# Nanobody variants against a HEPN domain-containing protein

The target was a HEPN domain-containing protein from Gammaproteobacteria.

Target sequence: MALKNDYLQIAKRALKASNDTRKVQEKSAFLAYHAFESAGCALADHDGQGVGPSVSHNQKIQRFQQAAVNHCDSATQLKIATTAVLLHNLRNKLLYPNYDASSGTFSRPENMLTQSQSNSLRNDVKGIADEVEKII

Starting nanobody, numbered sequentially along the chain: EVKLVESGGGLVQPGGSLRLSCAASGSTSPILLMGWYRQTPGKQRDLVADIAVNGITIYGDSVKGRFTISRDNTKNTVYLQMNSLKPEDTAVYYCYGMLGPLEEYWGQGTQVTVSS

Here is the predicted structure of the unmutated complex.
Amino acid sequence: MALKNDYLQIAKRALKASNDTRKVQEKSAFLAYHAFESAGCALADHDGQGVGPSVSHNQKIQRFQQAAVNHCDSATQLKIATTAVLLHNLRNKLLYPNYDASSGTFSRPENMLTQSQSNSLRNDVKGIADEVEKII
Amino acid sequence: EVKLVESGGGLVQPGGSLRLSCAASGSTSPILLMGWYRQTPGKQRDLVADIAVNGITIYGDSVKGRFTISRDNTKNTVYLQMNSLKPEDTAVYYCYGMLGPLEEYWGQGTQVTVSS
Repeated sequence: MALKNDYLQIAKRALKASNDTRKVQEKSAFLAYHAFESAGCALADHDGQGVGPSVSHNQKIQRFQQAAVNHCDSATQLKIATTAVLLHNLRNKLLYPNYDASSGTFSRPENMLTQSQSNSLRNDVKGIADEVEKII
Repeated sequence: EVKLVESGGGLVQPGGSLRLSCAASGSTSPILLMGWYRQTPGKQRDLVADIAVNGITIYGDSVKGRFTISRDNTKNTVYLQMNSLKPEDTAVYYCYGMLGPLEEYWGQGTQVTVSS
């Protein structure tokens, strides 16, 4: 009981921070990733699956998607699955220099997405967290 | 089993254009993220562009403004329009797809050569 509510509060605080940093789009998007994972842990805990420090990031996302099959409609399941692959693939690109070996150059995380794209990701994660709140 | 089949590679002069296509088969589920990576001999694969089923795109910085990724979700097909090609764009271009964070698929690659 308390664990799922704690994860939901963590997700809500990460979403607030993501919104407050929307002009720094790569940090805003990374905070949206954190919120997505935490909302996922809330739903996974609600579904009776283990979550905790020993569960990897990948397992947390898998368990989120598994829990979504049991608790969410198909439109929400698709949004969760699409957001999961986007954020999983994007995570390191938001934190580290992105080297292009073909050109011999790198780009900084802020160049990997636009503010509009970051806002769209945050809004999708907010909608997902709202659905999780309704369910748990 | 998901299979990704690329087409559209070839030889083109600097300043020219090519359009790559990649069709996914063997999946009853949508390919949630599709895209292109490229590799030159002796170097790692670099992101060219990704596009999610909801239309969100990510581009490598060296191709922004010159390349456009798009997809047809009903055909599980991704396209790469490459304009203003430069010799440094010469590489093997690999189609890439994800059904989930731990479920990645790669094509066999198609050669793009930009040379006079």

None of these binders was made or tested; all structures and binding effects are computed predictions.

## 1. L33N+V53I

In the starting binder, L33 in CDR1 rested against target N89, and V53 in CDR2 against target T82. When L33N+V53I was introduced, the prediction was much looser binding than for the parent sequence.

The candidate had no reliable docked position, so its contacts could not be read. Replacing leucine with a polar amide may have removed useful nonpolar surface, but the two swaps could not be separated.

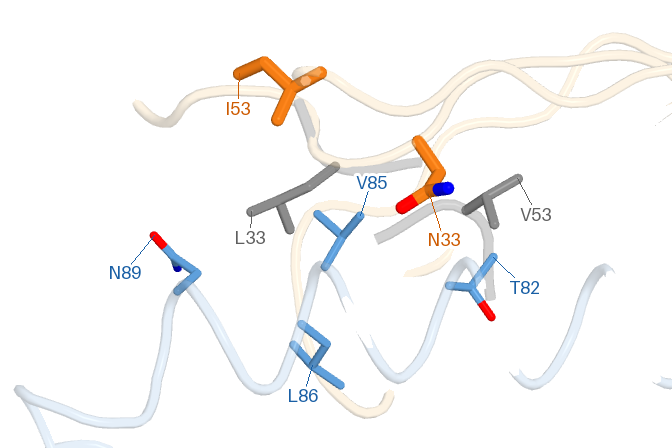
L33N+V53I near target T82, V85, L86 and N89, with old side chains gray, new ones orange and target residues blue. Only one of the repeated predictions is pictured each time, with dashes for its possible hydrogen bonds; some don't hold up in repeat predictions, and the text doesn't count them.

## 2. I58W+Y59F

In CDR2, binder I58 lay against target L90, while Y59 only grazed target M112. With I58W+Y59F, the binder was predicted to bind the target probably worse, and the parent sequence was kept.

W58 reached target L90, L113 and Q117, and F59 made no lasting contact. Binder D50 lost its hydrogen bond to target N89, and binder N54 and I56 left target T82 and L86, respectively. The bulky indole may have gained its contacts by displacing the rest of the loop.

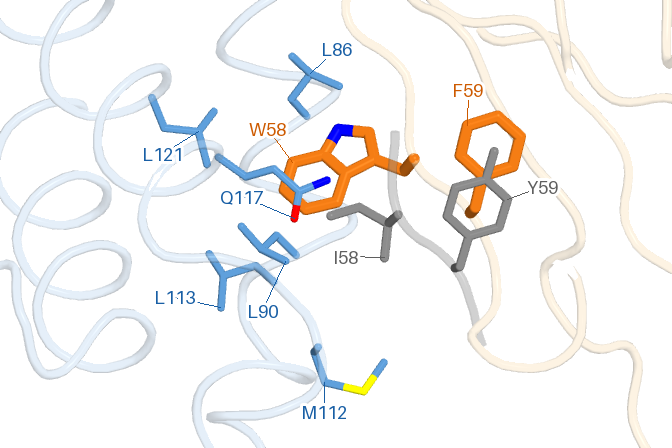
I58W+Y59F with target L86, L90, M112, L113, Q117 and L121.

## 3. L99F+G100Y

Binder L99 and G100, both in CDR3, only brushed target V85. Predicted affinity for the L99F+G100Y candidate fell sharply.

No dependable complex emerged. Adjacent aromatic rings might have crowded the loop or changed its shape, although there were no contacts to confirm this.

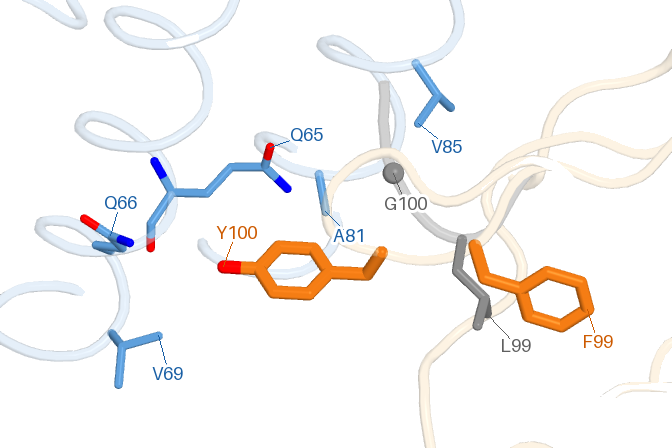
L99F+G100Y overlaid on the parent's pose, with target Q65, Q66, V69, A81 and V85.

## 4. L32F+T57R

Binder L32 in CDR1 sat against target A81 and V85, and T57 in CDR2 hydrogen-bonded to target Q117 through both backbone and side chain. With L32F+T57R in place, modelled engagement was far poorer than for the parent sequence.

The binder's placement was uncertain. Phenylalanine may have been too large for the helix surface, and a long, charged arginine is a poor substitute for a short hydroxyl. Either could have been responsible.

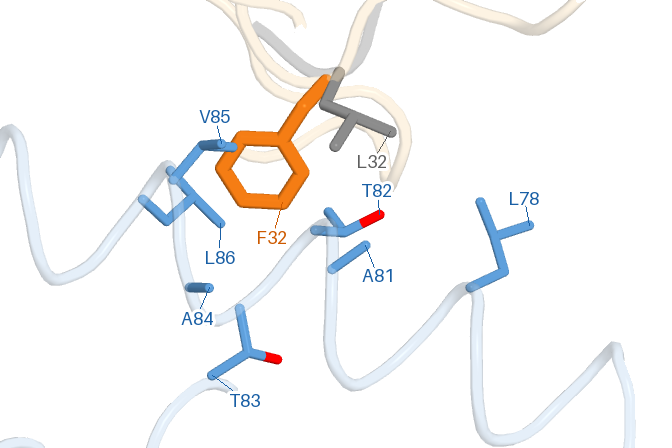
L32F overlaid on the parent's pose, with target L78, A81, T82, T83, A84, V85 and L86.

## 5. A52G+G100R

Binder A52 in CDR2 pressed its methyl group against target L86, whereas G100 hardly reached target V85. Introducing A52G+G100R gave much looser predicted binding.

G52 nearly lost touch with target L86, and R100 remained marginal at target V85. Binder N54 and I56 came away from target T82 and L86, and the backbone of binder P101 lost its hydrogen bond to target H88. Removing the methyl plausibly loosened CDR2, while arginine may have disturbed CDR3 without finding a partner.

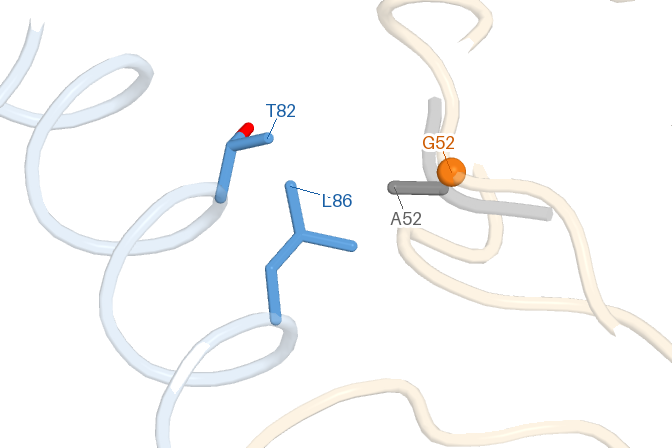
A52G with target T82 and L86.

## 6. Y59K+G100Y

Binder Y59 and G100 lay at the edge of contact with target M112 and V85, respectively. Once Y59K+G100Y was made, the binder was expected to bind far worse.

K59 skimmed target N111 and M112, and Y100 settled against target Q65. Binder Y96 gained a hydrogen bond to target N89, and binder L102 met target V85 and H88. However, binder P101 lost target A84 and its backbone bond to target H88, and binder K64 lost its bond to the target N111 backbone. The pattern suggested that CDR3 had shifted into a less favorable arrangement.

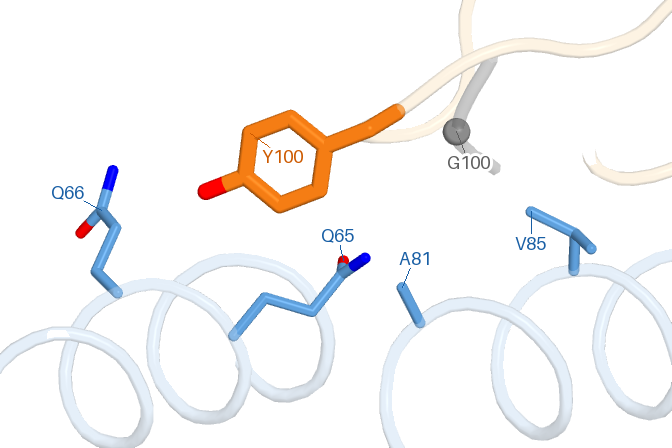
G100Y with target Q65, Q66, A81 and V85.

## 7. L32W+L33Y

The neighboring CDR1 leucines met one target helix, L32 at A81 and V85 and L33 at N89. Computed affinity for the L32W+L33Y candidate dropped steeply.

The model could not place this binder with confidence. As with L32F, aromatic bulk may have fitted poorly where leucine lay close to the helix.

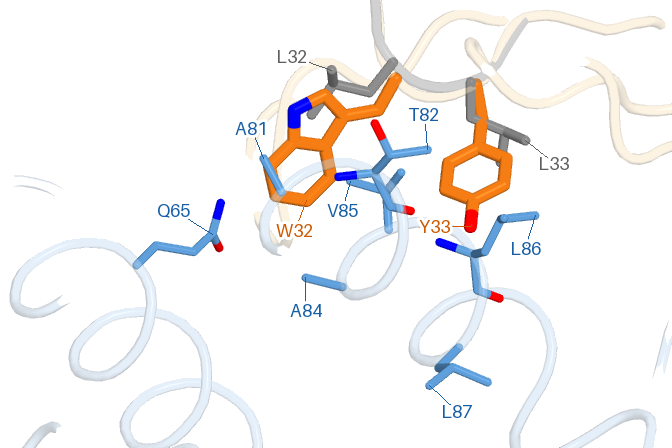
L32W+L33Y overlaid on the parent's pose, with target Q65, A81, T82, A84, V85, L86 and L87.

## 8. D50G+L102P

Binder D50 in CDR2 hydrogen-bonded to target N89, and L102 in CDR3 leaned on target N58 and Q62. With D50G+L102P in place, the target was predicted to be engaged far less well than by the parent sequence.

No trustworthy binding geometry was found. Glycine frees the backbone and proline restricts it, so altered loop shapes were a possible cause, alongside the missing side chains.

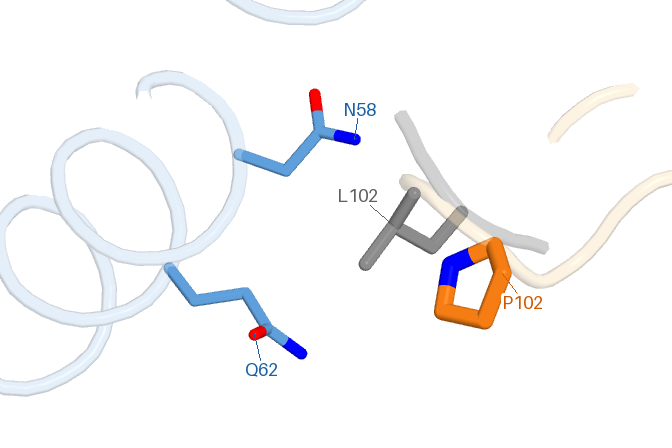
L102P overlaid on the parent's pose, with target N58 and Q62.

## 9. I56T+T57P

Binder I56 bridged target L86 and L121, next to the hydrogen bonds from T57 to target Q117. When I56T+T57P was introduced, modelled binding became much looser.

The candidate did not dock convincingly. Threonine offers less nonpolar surface to the target leucines, and proline has neither a hydroxyl nor a backbone NH, so both swaps may have weakened the hold of CDR2.

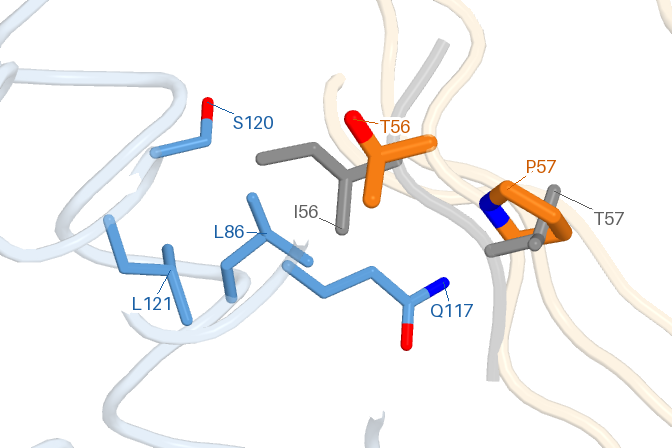
I56T+T57P overlaid on the parent's pose, with target L86, Q117, S120 and L121.

## 10. I56V+L102V

Binder I56 contacted target L86 and L121, and binder L102 contacted target N58 and Q62. With both shortened by I56V+L102V, the binder was predicted to bind far worse.

Its position on the target was unresolved. Valine may have lacked the reach needed at either site, although no contacts were available to explain so large an effect from conservative swaps.

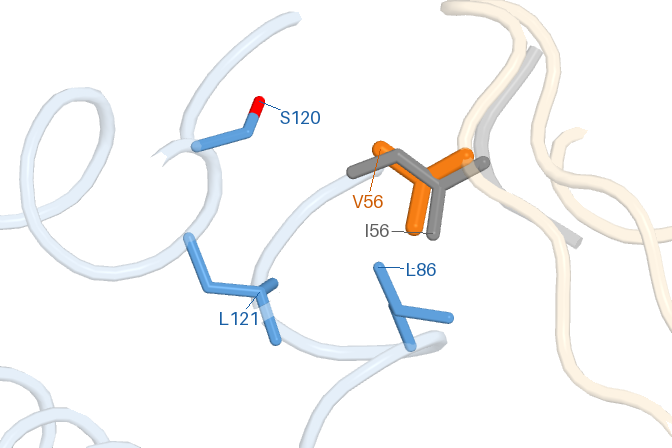
I56V with target L86, S120 and L121.

## 11. Y59G+L102Q

Binder Y59 made only slight contact with target M112, and the nonpolar L102 faced the polar target residues N58 and Q62. Predicted affinity for the Y59G+L102Q candidate rose, and it became the parent sequence.

Q102 hydrogen-bonded to target Q62, while G59 remained marginal at target M112. Binder N54 exchanged its contact with target T82 for a hydrogen bond to target D124, binder I56 added target S120, and binder D61 met target N111. The bonds from binder D50 to target N89 and from binder K64 to target N111 disappeared. Glutamine likely suited its polar surroundings, and removing the tyrosine ring may have let CDR2 settle, but neither swap was tested alone.

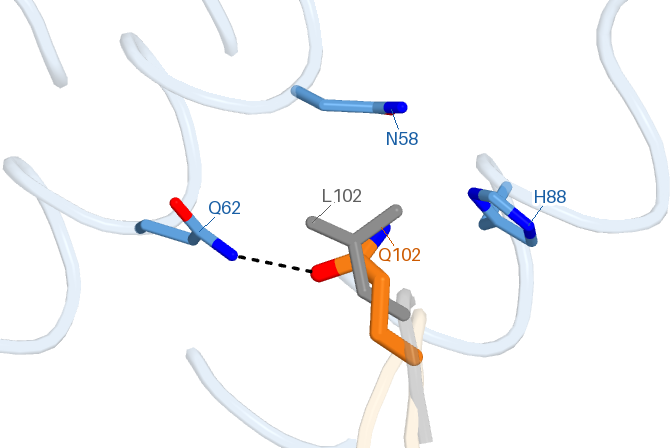
L102Q with target N58, Q62 and H88.

## 12. L33F+G100E

In the new parent sequence, binder L33 still bordered target N89 and G100 scarcely touched target V85. With L33F+G100E in place, computed engagement was far weaker.

No credible pose was obtained. The ring may have been too bulky at position 33, and a carboxylate near the nonpolar target V85 could have been costly to desolvate.

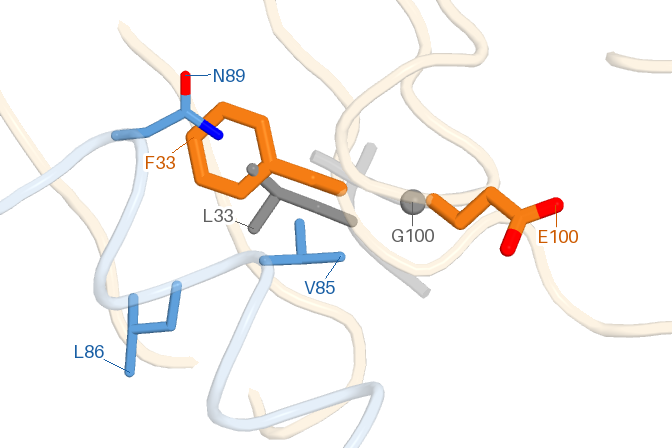
L33F+G100E with target V85, L86 and N89.

## 13. L33N+A52N

Binder L33 and A52 provided nonpolar contacts with target N89 and L86, respectively. Introducing L33N+A52N led to much looser predicted binding.

The docking was too uncertain to interpret. Both swaps put amides beside a largely hydrophobic helix face, where they may have given up water without gaining good partners.

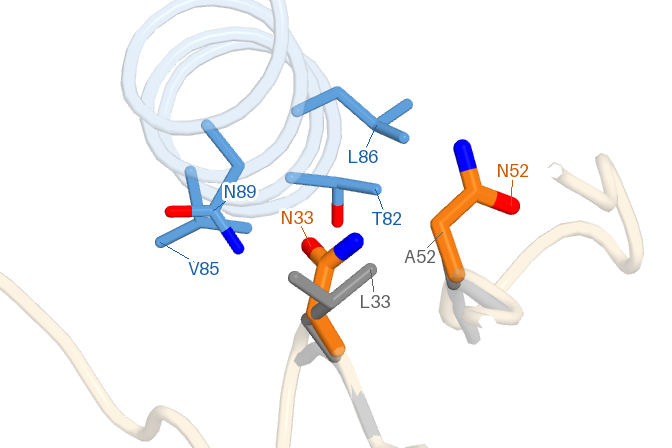
L33N+A52N overlaid on the parent's pose, with target T82, V85, L86 and N89.

## 14. M98Q+P101L

In CDR3, binder M98 touched target V85, while P101 covered target A84, V85 and H88 and bonded to H88 through its backbone. When M98Q+P101L was made, the binder was predicted to bind better, and both swaps were carried forward.

Q98 kept the contact with target V85 and added a hydrogen bond to target N89. L101 retained the proline's packing and extended it to target I61, but lacked the backbone bond. Hydrogen bonds from binder D46 to target S102 and from binder Q102 to target Q62 were also lost. The paired amide and wider hydrophobic coverage apparently outweighed these losses.

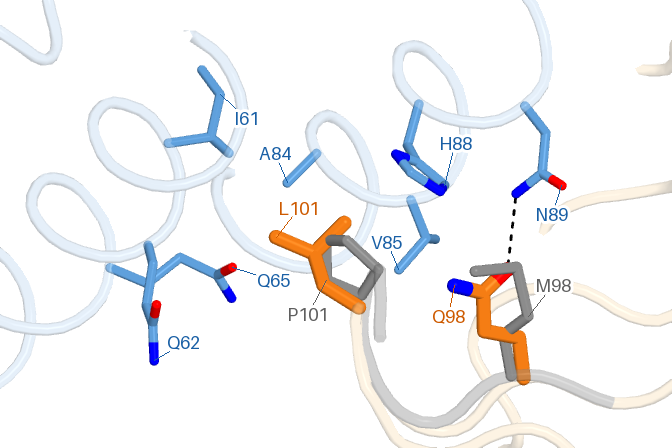
M98Q+P101L with target I61, Q62, Q65, A84, V85, H88 and N89.

## 15. L33D+D50N

Binder L33 now lay against target V85 and N89, and D50 had no persistent target contact. Predicted affinity for the L33D+D50N candidate went far down.

D33 stayed against target V85 and hydrogen-bonded to target N89, while N50 still made no stable contact. Binder A52 left target L86, and a backbone hydrogen bond that binder G59 had by then formed with target M112 was lost. The new bond probably did not repay the cost of placing a charge beside valine.

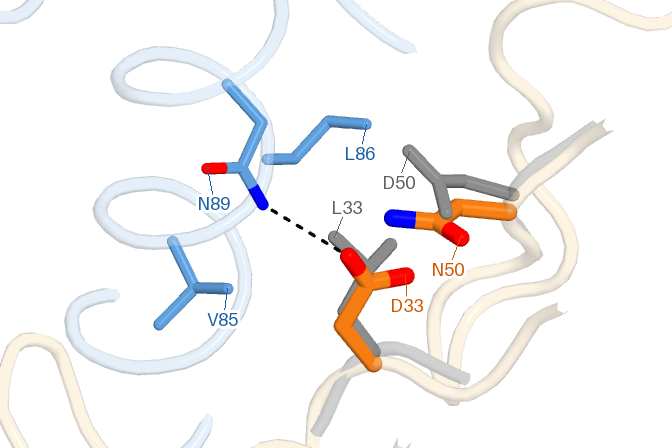
L33D+D50N with target V85, L86 and N89.

## 16. V53L+G100T

Binder V53 rested on target T82, and G100 was barely within reach of target V85. With V53L+G100T in place, the target was predicted to be engaged better than by the parent sequence, and both swaps were retained.

L53 packed against target L78, while T100 remained peripheral. Binder L32 added target T82, and binder D46 regained its hydrogen bond to target S102. The longer leucine plausibly found a better hydrophobic partner; the contacts did not reveal what threonine contributed.

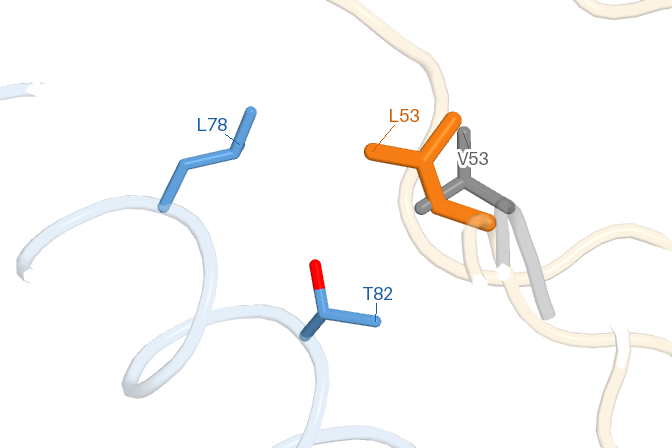
V53L with target L78 and T82.

## The best design and what the target favored

The best design carried V53L+Y59G+M98Q+G100T+P101L+L102Q. It had a confidently modelled interface and was predicted to bind far better than the starting nanobody.

Final sequence: EVKLVESGGGLVQPGGSLRLSCAASGSTSPILLMGWYRQTPGKQRDLVADIALNGITIGGDSVKGRFTISRDNTKNTVYLQMNSLKPEDTAVYYCYGQLTLQEEYWGQGTQVTVSS

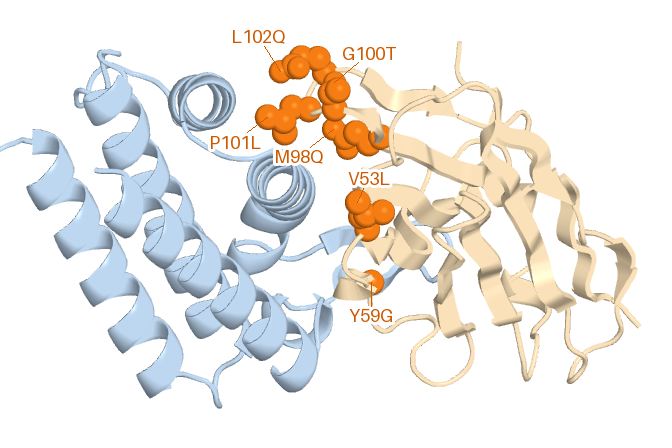
The final complex, with the target pale blue, the binder pale orange and the side chains that differ from the start as orange spheres.

The predictions favored aliphatic side chains along the target helix running from L78 to L90. Binder L32 and L33 flanked target V85, L53 reached target L78, and L101 covered target A84, V85 and H88. A small A52, together with I56 and I58, surrounded target L86, with I56 extending to target L121.

Polar groups were favored where they had partners: binder Q98 with target N89, N54 with target D124, T57 with target Q117, and the G59 backbone with target M112. The unaltered framework also contributed. Binder R38 formed a salt bridge with target D100, and binder K43, D46, D61 and S62 hydrogen-bonded to the target stretch from D100 to N111, although D46 sat close to the like charge of target D100.

The predictions argued against aromatics at binder positions 32 and 33, polar or charged residues at 33, replacing A52 or T57, and shortening I56. Position 100 accommodated glycine or threonine, whereas every candidate with a large or charged residue there fared much worse. Because all swaps came in pairs, these preferences remain inferences, but they favor closely fitted aliphatic packing and well-partnered polar groups over added aromatic bulk or charge.